# Exploring a minibinder interface on a Staphylococcus aureus protein

The target is a cytosolic protein from Staphylococcus aureus, and the sequence used here may represent just one of its domains.

Target sequence: MQIIISFFSDVVNRFNYSHGLSLKERENLAYTLFTLEEHTTYLSELSLGDVFTVTLYIYDYDYKRLHLFLTLTKEDGTLASTNEVMMMGINQHTRRSDAFPESFSTQIAHYYKNQPTITWPEQLGHKIAIPHKGALK

The binding site combined an exposed β-strand, running from G49 to Y57, with a neighboring helical surface that included I3, F7, D10, V11, R14 and F15. Target residues L46 to L48 lay at one end of the strand, and Y111, Q115 and P116 lay near the other.

The starting design was a 72-residue minibinder: ERLFVFARVREDENGVLVVRATLLSEAEAVALLPGFRYDEDVGLAVAPDPDDPSSTLFLSGGEEAEEFFREN

Predicted structure:
Amino acid sequence: MQIIISFFSDVVNRFNYSHGLSLKERENLAYTLFTLEEHTTYLSELSLGDVFTVTLYIYDYDYKRLHLFLTLTKEDGTLASTNEVMMMGINQHTRRSDAFPESFSTQIAHYYKNQPTITWPEQLGHKIAIPHKGALK
Amino acid sequence: ERLFVFARVREDENGVLVVRATLLSEAEAVALLPGFRYDEDVGLAVAPDPDDPSSTLFLSGGEEAEEFFREN
């Protein structure tokens, strides 16, 4: 399962790299993204040779923050894992949070507008907790 | 034995990033490496998809795999 966390990170990086914040672009802009929070759920195990699909959705964003939700689905349709990430843009000169570069901001806005509307799985925003009787009221 | 992921990355008709992948053993990953190059800009071993010019193939194996790909 550690490979799954690493793979989610690779997919998130691939998304950011292909939308205007590749490693070279970050160097040129003196700008980067920090992961502020990450939450991964494991719902079903994977075995060698299993085929699965990872899909990345933007749940929300503002001028300096990006809230991503990724699903990992087995070939039979089983939701096997999820990854929820909050990222924030950092100006590397000031070492403080700062607005997204315009190219990145434009591309994530386009992605968000064009992605399909889905019913969010219950794992989105899920609080790590032991369920106790009586909490449901 | 290290585990690796072979992945096909594309965008669907709505522009959504979709990654179709399979879990590999190290031996399987090594067998695929001659067709891949390490891409310093994205930190992954990549190859063009001969069946779909809109797709890219990746080999991924976590942080230890970067060293593995550089050495091989």
């Amino acid at each position: 399962m550690q490979i799954i966390i690493s793979f989610f990170s690779d997919v998130v990086n691939r998304f950011n790299y292909s939308h205007g914040l590749s490693l070279k672009e970050r160097e040129n802009l003196a700008y980067t993204l920090f992961t502020l929070e990450e939450h991964t759920t494991y719902l079903s195990e994977l075995s060698l040779g299993d085929v699965f699909t990872v899909t990345l959705y933007i749940y929300d964003y503002d001028y300096k923050r990006l809230h991503l939700f990724l699903t990992l689905t087995k070939e039979d349709g089983t939701l096997a894992s999820t990854n929820e990430v909050m990222m924030m843009g950092i100006n590397q000169h000031t070492r403080r949070s700062d607005a997204f570069p315009e190219s990145f901001s434009t591309q994530i806005a386009h992605y968000y507008k064009n992605q399909p509307t889905i019913t969010w799985p219950e794992q989105l925003g899920h609080k790590i907790a032991i369920p106790h009787k009586g909490a449901l009221k | 034995e290290r585990l690796f992921v072979f992945a096909r990355v594309r965008e669907d008709e709505n522009g959504v990033l979709v990654v179709r992948a399979t879990l590999l053993s190290e031996a399987e990953a090594v067998a695929l490496l001659p067709g891949f190059r390490y891409d310093e800009d994205v930190g992954l071993a990549v190859a063009p998809d001969p069946d779909d010019p809109s797709s890219t193939l990746f080999l991924s194996g976590g942080e230890e795999a970067e060293e593995f790909f550089r050495e091989n």

Its second strand paired with the target's strand through backbone hydrogen bonds from binder residues L17, V19, A21 and L23, while its first and fifth strands faced the helical surface. Every structure and binding outcome described here was computed, not measured.

Each mutant was built from the best design so far, called the reference, and compared with it. The starting design was the first reference, and edits always refer to binder positions.

## 1. G15P/L23G

With G15P/L23G, predicted binding was far weaker. In the reference, binder L23 rested against target L46, S47 and L48 and formed backbone hydrogen bonds with G49 and D50. Binder G15, at the other end of strand 2, only grazed target Y111.

The mutant could not be placed on the target with confidence, so its contacts are unknown. Glycine removes leucine's hydrophobic side chain and loosens the backbone, while proline restricts the backbone and lacks an amide hydrogen. Either could have disturbed the strand pairing. Both edits were dropped.

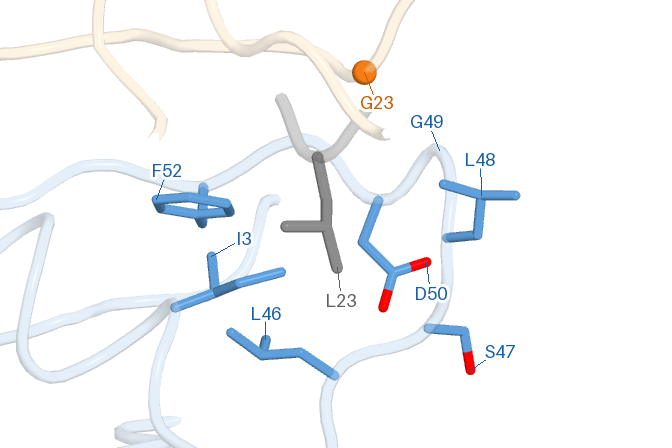
L23G beside target I3, L46 to D50 and F52, with the old side chain in gray, the new one in orange and target residues in blue. Dashes in these pictures mark polar contacts in a single prediction; the discussion ignores those that don't recur across predictions.

## 2. L24V

L24V was predicted to be harmless. Binder position 24, on strand 2, made only glancing contact with target L48 as either leucine or valine, so the shorter side chain probably had little to lose. Elsewhere, binder V19 gained contact with target V54, and binder L23 lost contact with target L48. The reference stayed as it was.

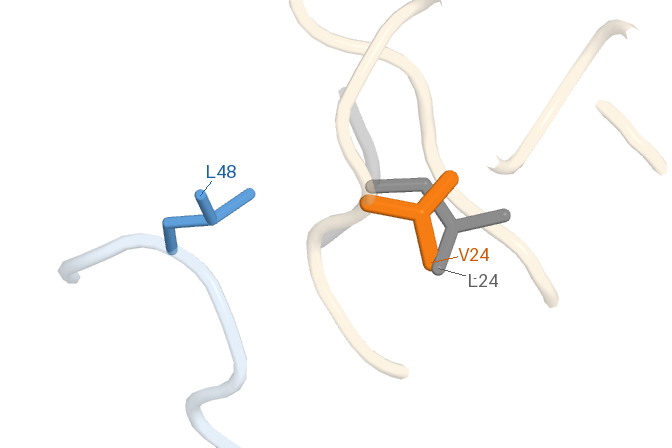
The L24V edit next to target L48.

## 3. G43D

Predicted affinity was essentially unchanged by G43D. The glycine, on binder strand 4, had no consistent contact with the target, and the aspartate merely brushed target L23, a nonpolar residue with no charge to complement it. The binder's own L23 lost contact with target L48. The edit was not kept.

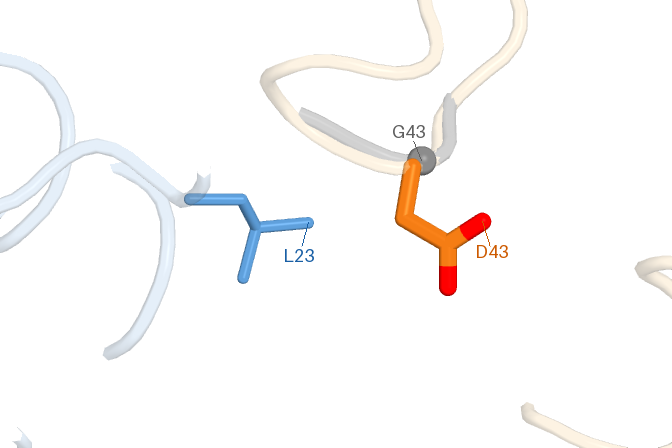
The G43D edit near the target's L23.

## 4. V9E

V9E increased predicted affinity. The valine on binder strand 1 had leaned against target R14. Glutamate preserved that contact and added a salt bridge, while binder L44 gained contact with target R14 and binder F58 with target F7.

Arginine has a nonpolar stem and a positively charged tip. Valine can complement only the stem, whereas glutamate can lie alongside it and also pair with the charge, which plausibly explains the gain. This mutant became the reference.

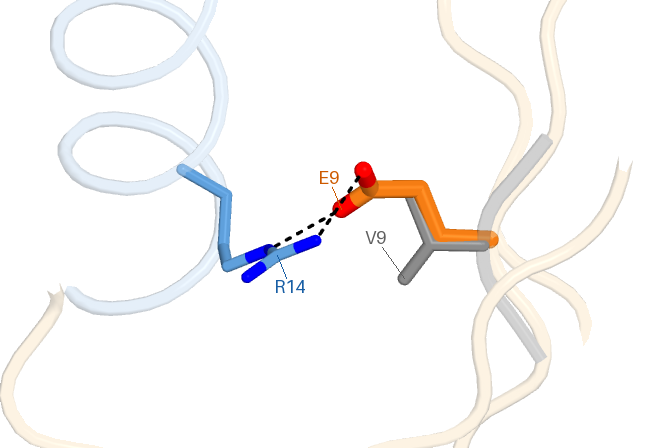
The V9E edit alongside target R14.

## 5. E11K/F58I

E11K/F58I came out behind in the prediction. On strand 1, binder E11 had hardly reached target H19, and lysine formed a hydrogen bond with it. On strand 5, binder F58 had touched both target F7 and R14, but isoleucine held on to neither. Binder L23 also lost target L46 and S47, and binder V42 lost target Y17.

Losing the broad aromatic ring seems the likelier cause, since isoleucine is hydrophobic but has less reach. The edits were not tested separately, however, and neither was retained.

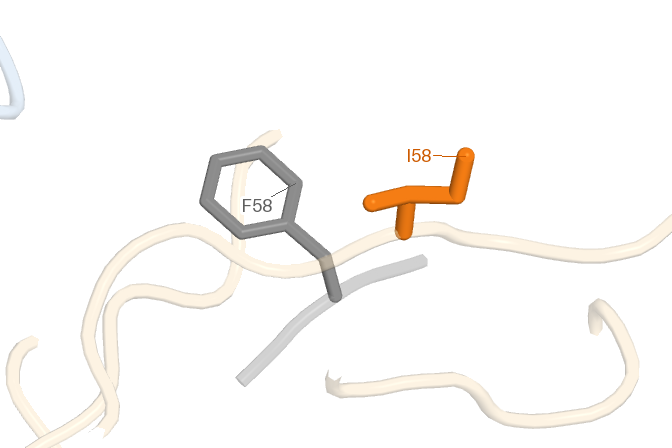
F58I, with the old binder laid onto the new pose and no target residue close enough to draw.

## 6. L17F/V46P

L17F/V46P left predicted binding about the same. Binder L17, on strand 2, had nestled against target F15 and L56. Phenylalanine kept those contacts and the backbone hydrogen bonds, and also reached target V11, R14 and Y111. On strand 4, proline at position 46 settled against target R14, which valine had only skimmed.

There were losses too: binder V16, V42 and L44 parted from target Y111, Y17 and D10, respectively. The site appeared to have room for a ring at 17, but the pair brought no net benefit and was set aside.

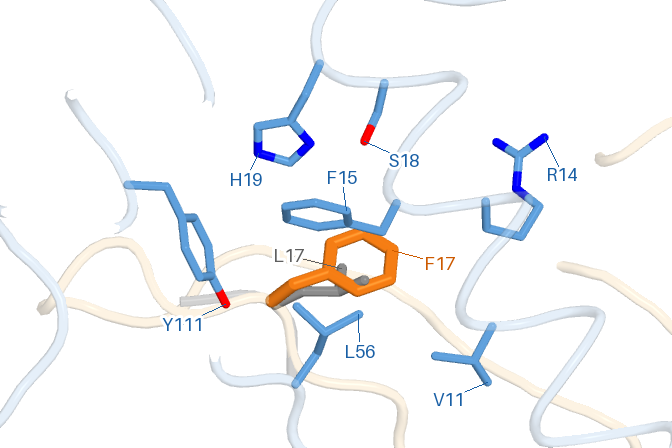
L17F among target V11, R14, F15, S18, H19, L56 and Y111.

## 7. L3F/A21R

Predicted affinity decreased sharply with L3F/A21R. Binder L3, on strand 1, had contacted target I3 and L48. Binder A21, on strand 2, had tucked its methyl group against target F7 and F52 while hydrogen-bonding to the F52 backbone.

No reliable binding arrangement emerged for the mutant. A long, charged arginine would probably fit poorly in the small hydrophobic space that alanine occupied, though the bulkier ring at position 3 may also have contributed. Both edits were discarded.

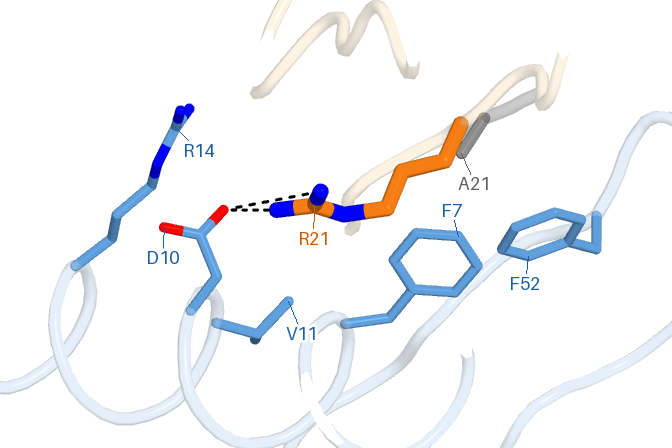
A21R with target F7, D10, V11, R14 and F52.

## 8. G62D

G62D was expected neither to help nor to hurt. This binder loop position stayed at the fringe of target I3 and S6 with either residue, and the new carboxylate found no clear partner. Binder L3 lost contact with target I3, at no apparent cost. The reference was unchanged.

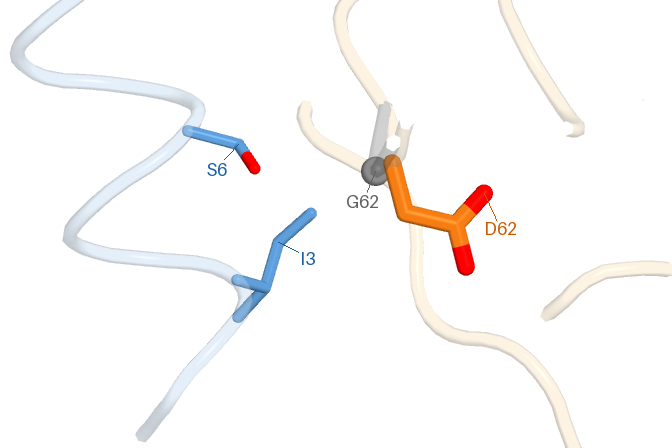
The G62D edit near target I3 and S6.

## 9. E9L/L17N

For E9L/L17N, predicted binding was weaker. Leucine at binder position 9 still touched target R14 but could not form the salt bridge. Asparagine at 17 kept the backbone hydrogen bonds to target L56 and Y111, yet lost the side-chain contacts with F15 and L56. Binder L44 and F58 also lost contact with target R14.

The mutant thus put a nonpolar residue beside a charge and a polar one beside a hydrophobic patch. Either mismatch could account for the decline, and neither edit was carried forward.

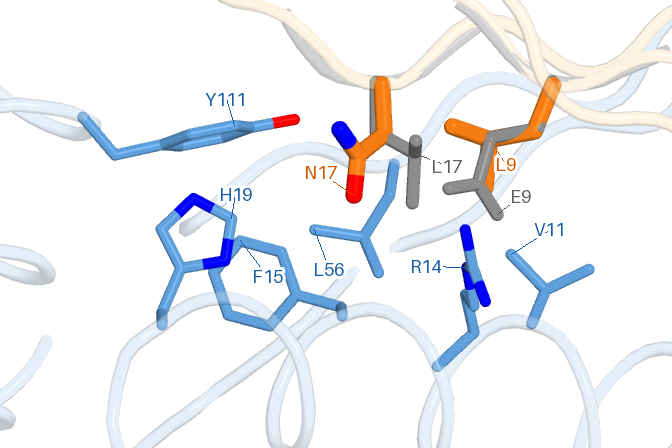
L17N and E9L with target V11, R14, F15, H19, L56 and Y111.

## 10. F4Y/L44F

F4Y/L44F came out level with the reference in the prediction. On binder strand 1, F4 had only a faint contact with target I3, and tyrosine had no stable one. On strand 4, L44 had rested against target D10 and R14, and phenylalanine extended that footprint to Y17.

Binder L23 gained target F52, while binder L3 lost target I3 and L48. The larger ring at 44 seemed to fit, but offered its charged neighbors no conventional hydrogen bond. The pair was not adopted.

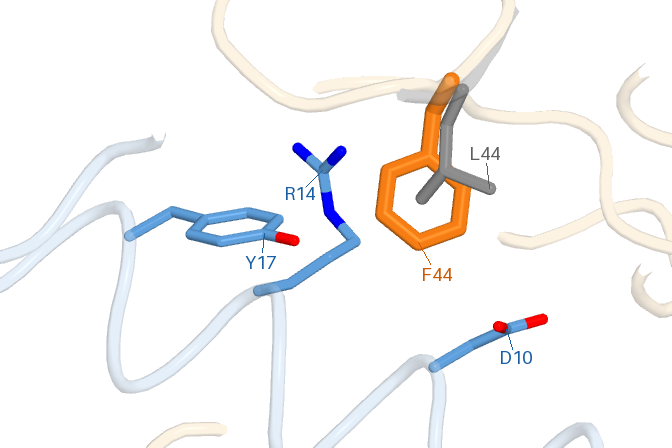
L44F beside target D10, R14 and Y17.

## 11. A7V/E11H

A7V/E11H was predicted to be very harmful. Both positions lay on binder strand 1. Valine at 7 contacted target F7, as alanine had, and histidine at 11 lost the slight contact with target H19.

The wider changes were more telling. Binder L3 lost target I3 and L48, binder E9 no longer lay against target R14, and binder R10 came close to that same arginine, putting like charges together. Binder V16 gained target T55 and Y57. Perhaps the branched valine pushed strand 1 out of place, though the histidine cannot be ruled out. The reference stood.

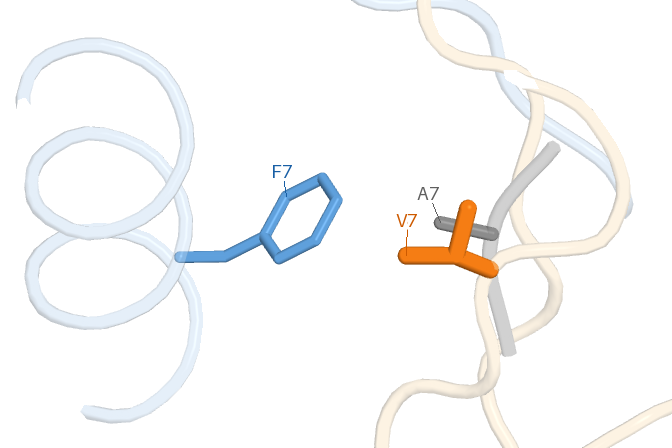
The A7V edit against target F7.

## 12. E11R

E11R made no appreciable difference to predicted affinity. Where binder E11 had scarcely touched the target, the longer arginine formed hydrogen bonds with target S18 and H19. Such bonds may earn little when they replace bonds to water and tie down a flexible side chain. The reference kept its glutamate.

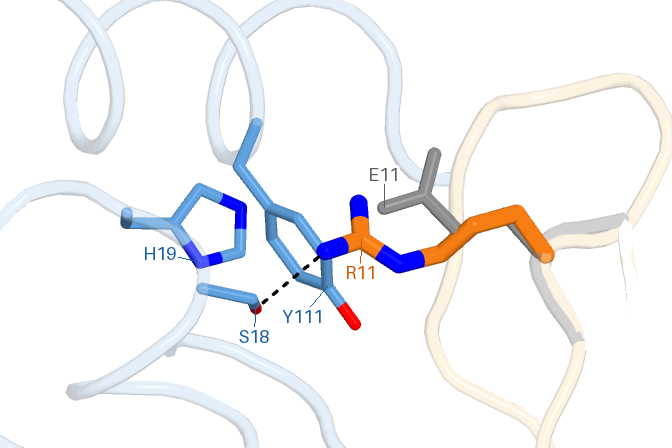
E11R with target S18, H19 and Y111.

## 13. D41Y/F58Y

The prediction put D41Y/F58Y on a par with the reference. Binder D41, in a loop, had hydrogen-bonded to target S22 and to the backbone of target L23 and K24. Tyrosine gave up those bonds and only lightly touched target Y17, L23 and K24. At binder position 58, tyrosine preserved the ring's contacts with target F7 and R14.

The loop's hydrogen bonds may therefore have been dispensable, unless Y58 offset their loss. Neither edit was taken up.

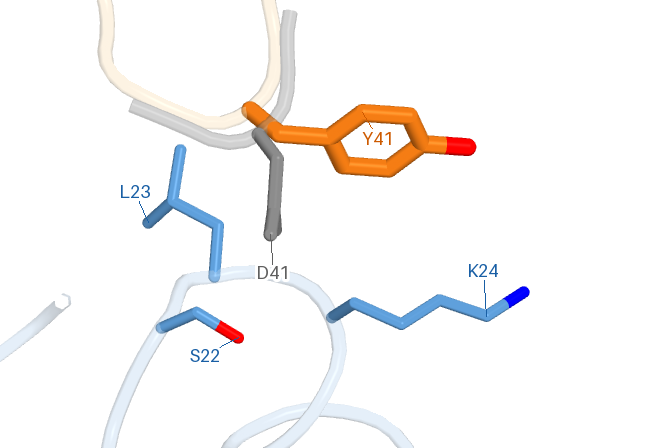
D41Y beside target S22, L23 and K24.

## 14. E11D/L17F

E11D/L17F was predicted to be harmless, with no advantage. Aspartate at binder position 11 formed a hydrogen bond with target H19. Phenylalanine at 17 again kept leucine's interactions, this time adding side-chain contacts with target V11, R14, H19 and Y111.

Binder V16 traded target Y111 for P116, while binder L3 and V19 lost target I3 and F7, respectively. The ring may have gained contacts at its neighbors' expense. The reference remained in place.

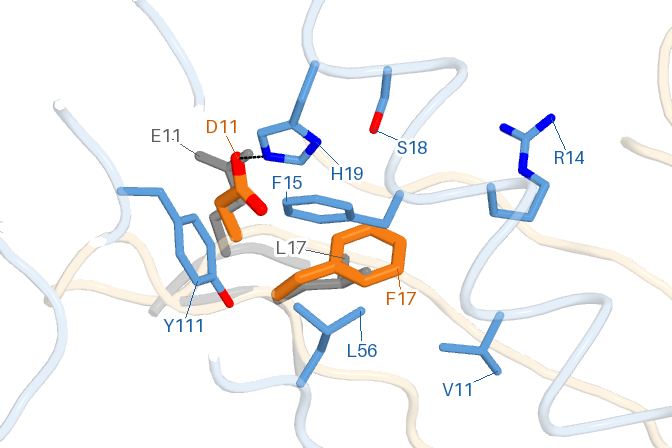
L17F and E11D with target V11, R14, F15, S18, H19, L56 and Y111.

## 15. E11R/L44Q

With E11R/L44Q, predicted binding was stronger. Binder R11 again formed hydrogen bonds with target S18 and H19. At binder position 44, leucine had touched target D10 and R14. Glutamine gave up the D10 contact, stayed against R14 and added a hydrogen bond to it.

E11R alone had been neutral on the same reference, so L44Q made the difference here, although it may have needed R11 to do so. Glutamine's amide oxygen can accept a hydrogen bond from arginine, which neither leucine nor phenylalanine could offer. Both edits joined V9E in the new reference.

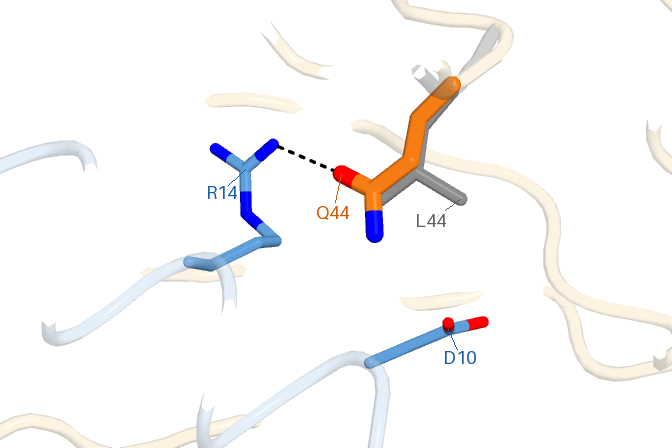
L44Q next to target D10 and R14.

## 16. G15R

G15R was expected to hurt binding. Like the glycine, arginine at this strand 2 position made only marginal contact with target Y111. Nearby, binder R11 lost its hydrogen bonds to target S18 and H19, and binder N14 lost target P116, while binder V16 gained target T55, Y57 and P116.

Glycine may allow a backbone shape here that other residues adopt less easily. That would also fit the mutant containing G15P, although its second edit clouds the comparison. G15R was dropped.

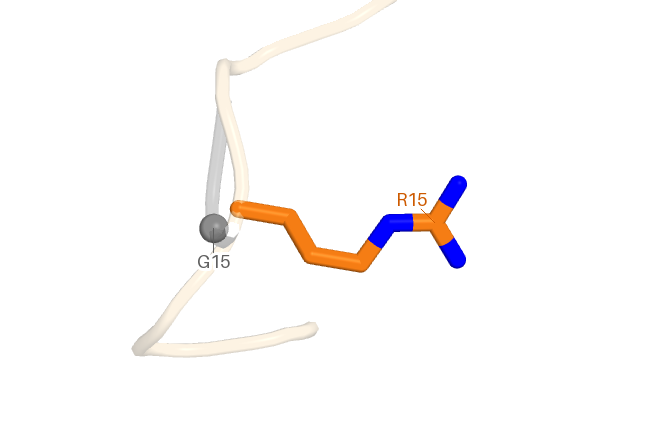
The G15R edit, with no target residue near enough to be drawn.

## What this target wants from a binder

The best design overall was V9E/E11R/L44Q, which came out ahead of the starting design in the prediction and had a confidently modelled interface.

Final sequence: ERLFVFARERRDENGVLVVRATLLSEAEAVALLPGFRYDEDVGQAVAPDPDDPSSTLFLSGGEEAEEFFREN

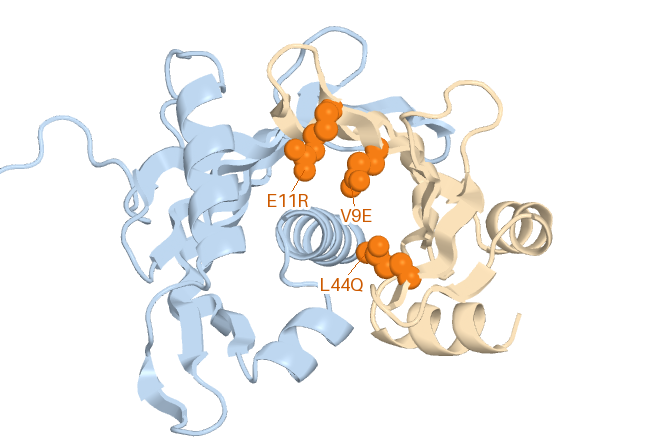
The whole final complex, with the target in pale blue, the binder in pale orange and the side chains that differ from the start as orange spheres.

The predictions favor a binder that pairs with the target's exposed strand through binder positions 17, 19, 21 and 23, with hydrophobic side chains sized to their surroundings. That meant leucine or phenylalanine at 17, valine at 19 and leucine at 23. Small alanines at 7 and 21 and an aromatic ring at 58 covered target F7.

The clearest predicted gains came from giving target R14 polar partners: glutamate at binder position 9 for a salt bridge, and glutamine at 44, tested alongside R11, for a hydrogen bond. Edits at peripheral binder positions 24, 43 and 62 changed little, and extra contacts alone did not ensure stronger predicted binding.

The predictions argue for keeping binder G15. They also caution against bulk at 7 or 21, a polar residue at 17, and losing the charge at 9, the leucine at 23 or the ring at 58. Those cautions are less certain because they came from paired edits, in which either change could have been responsible.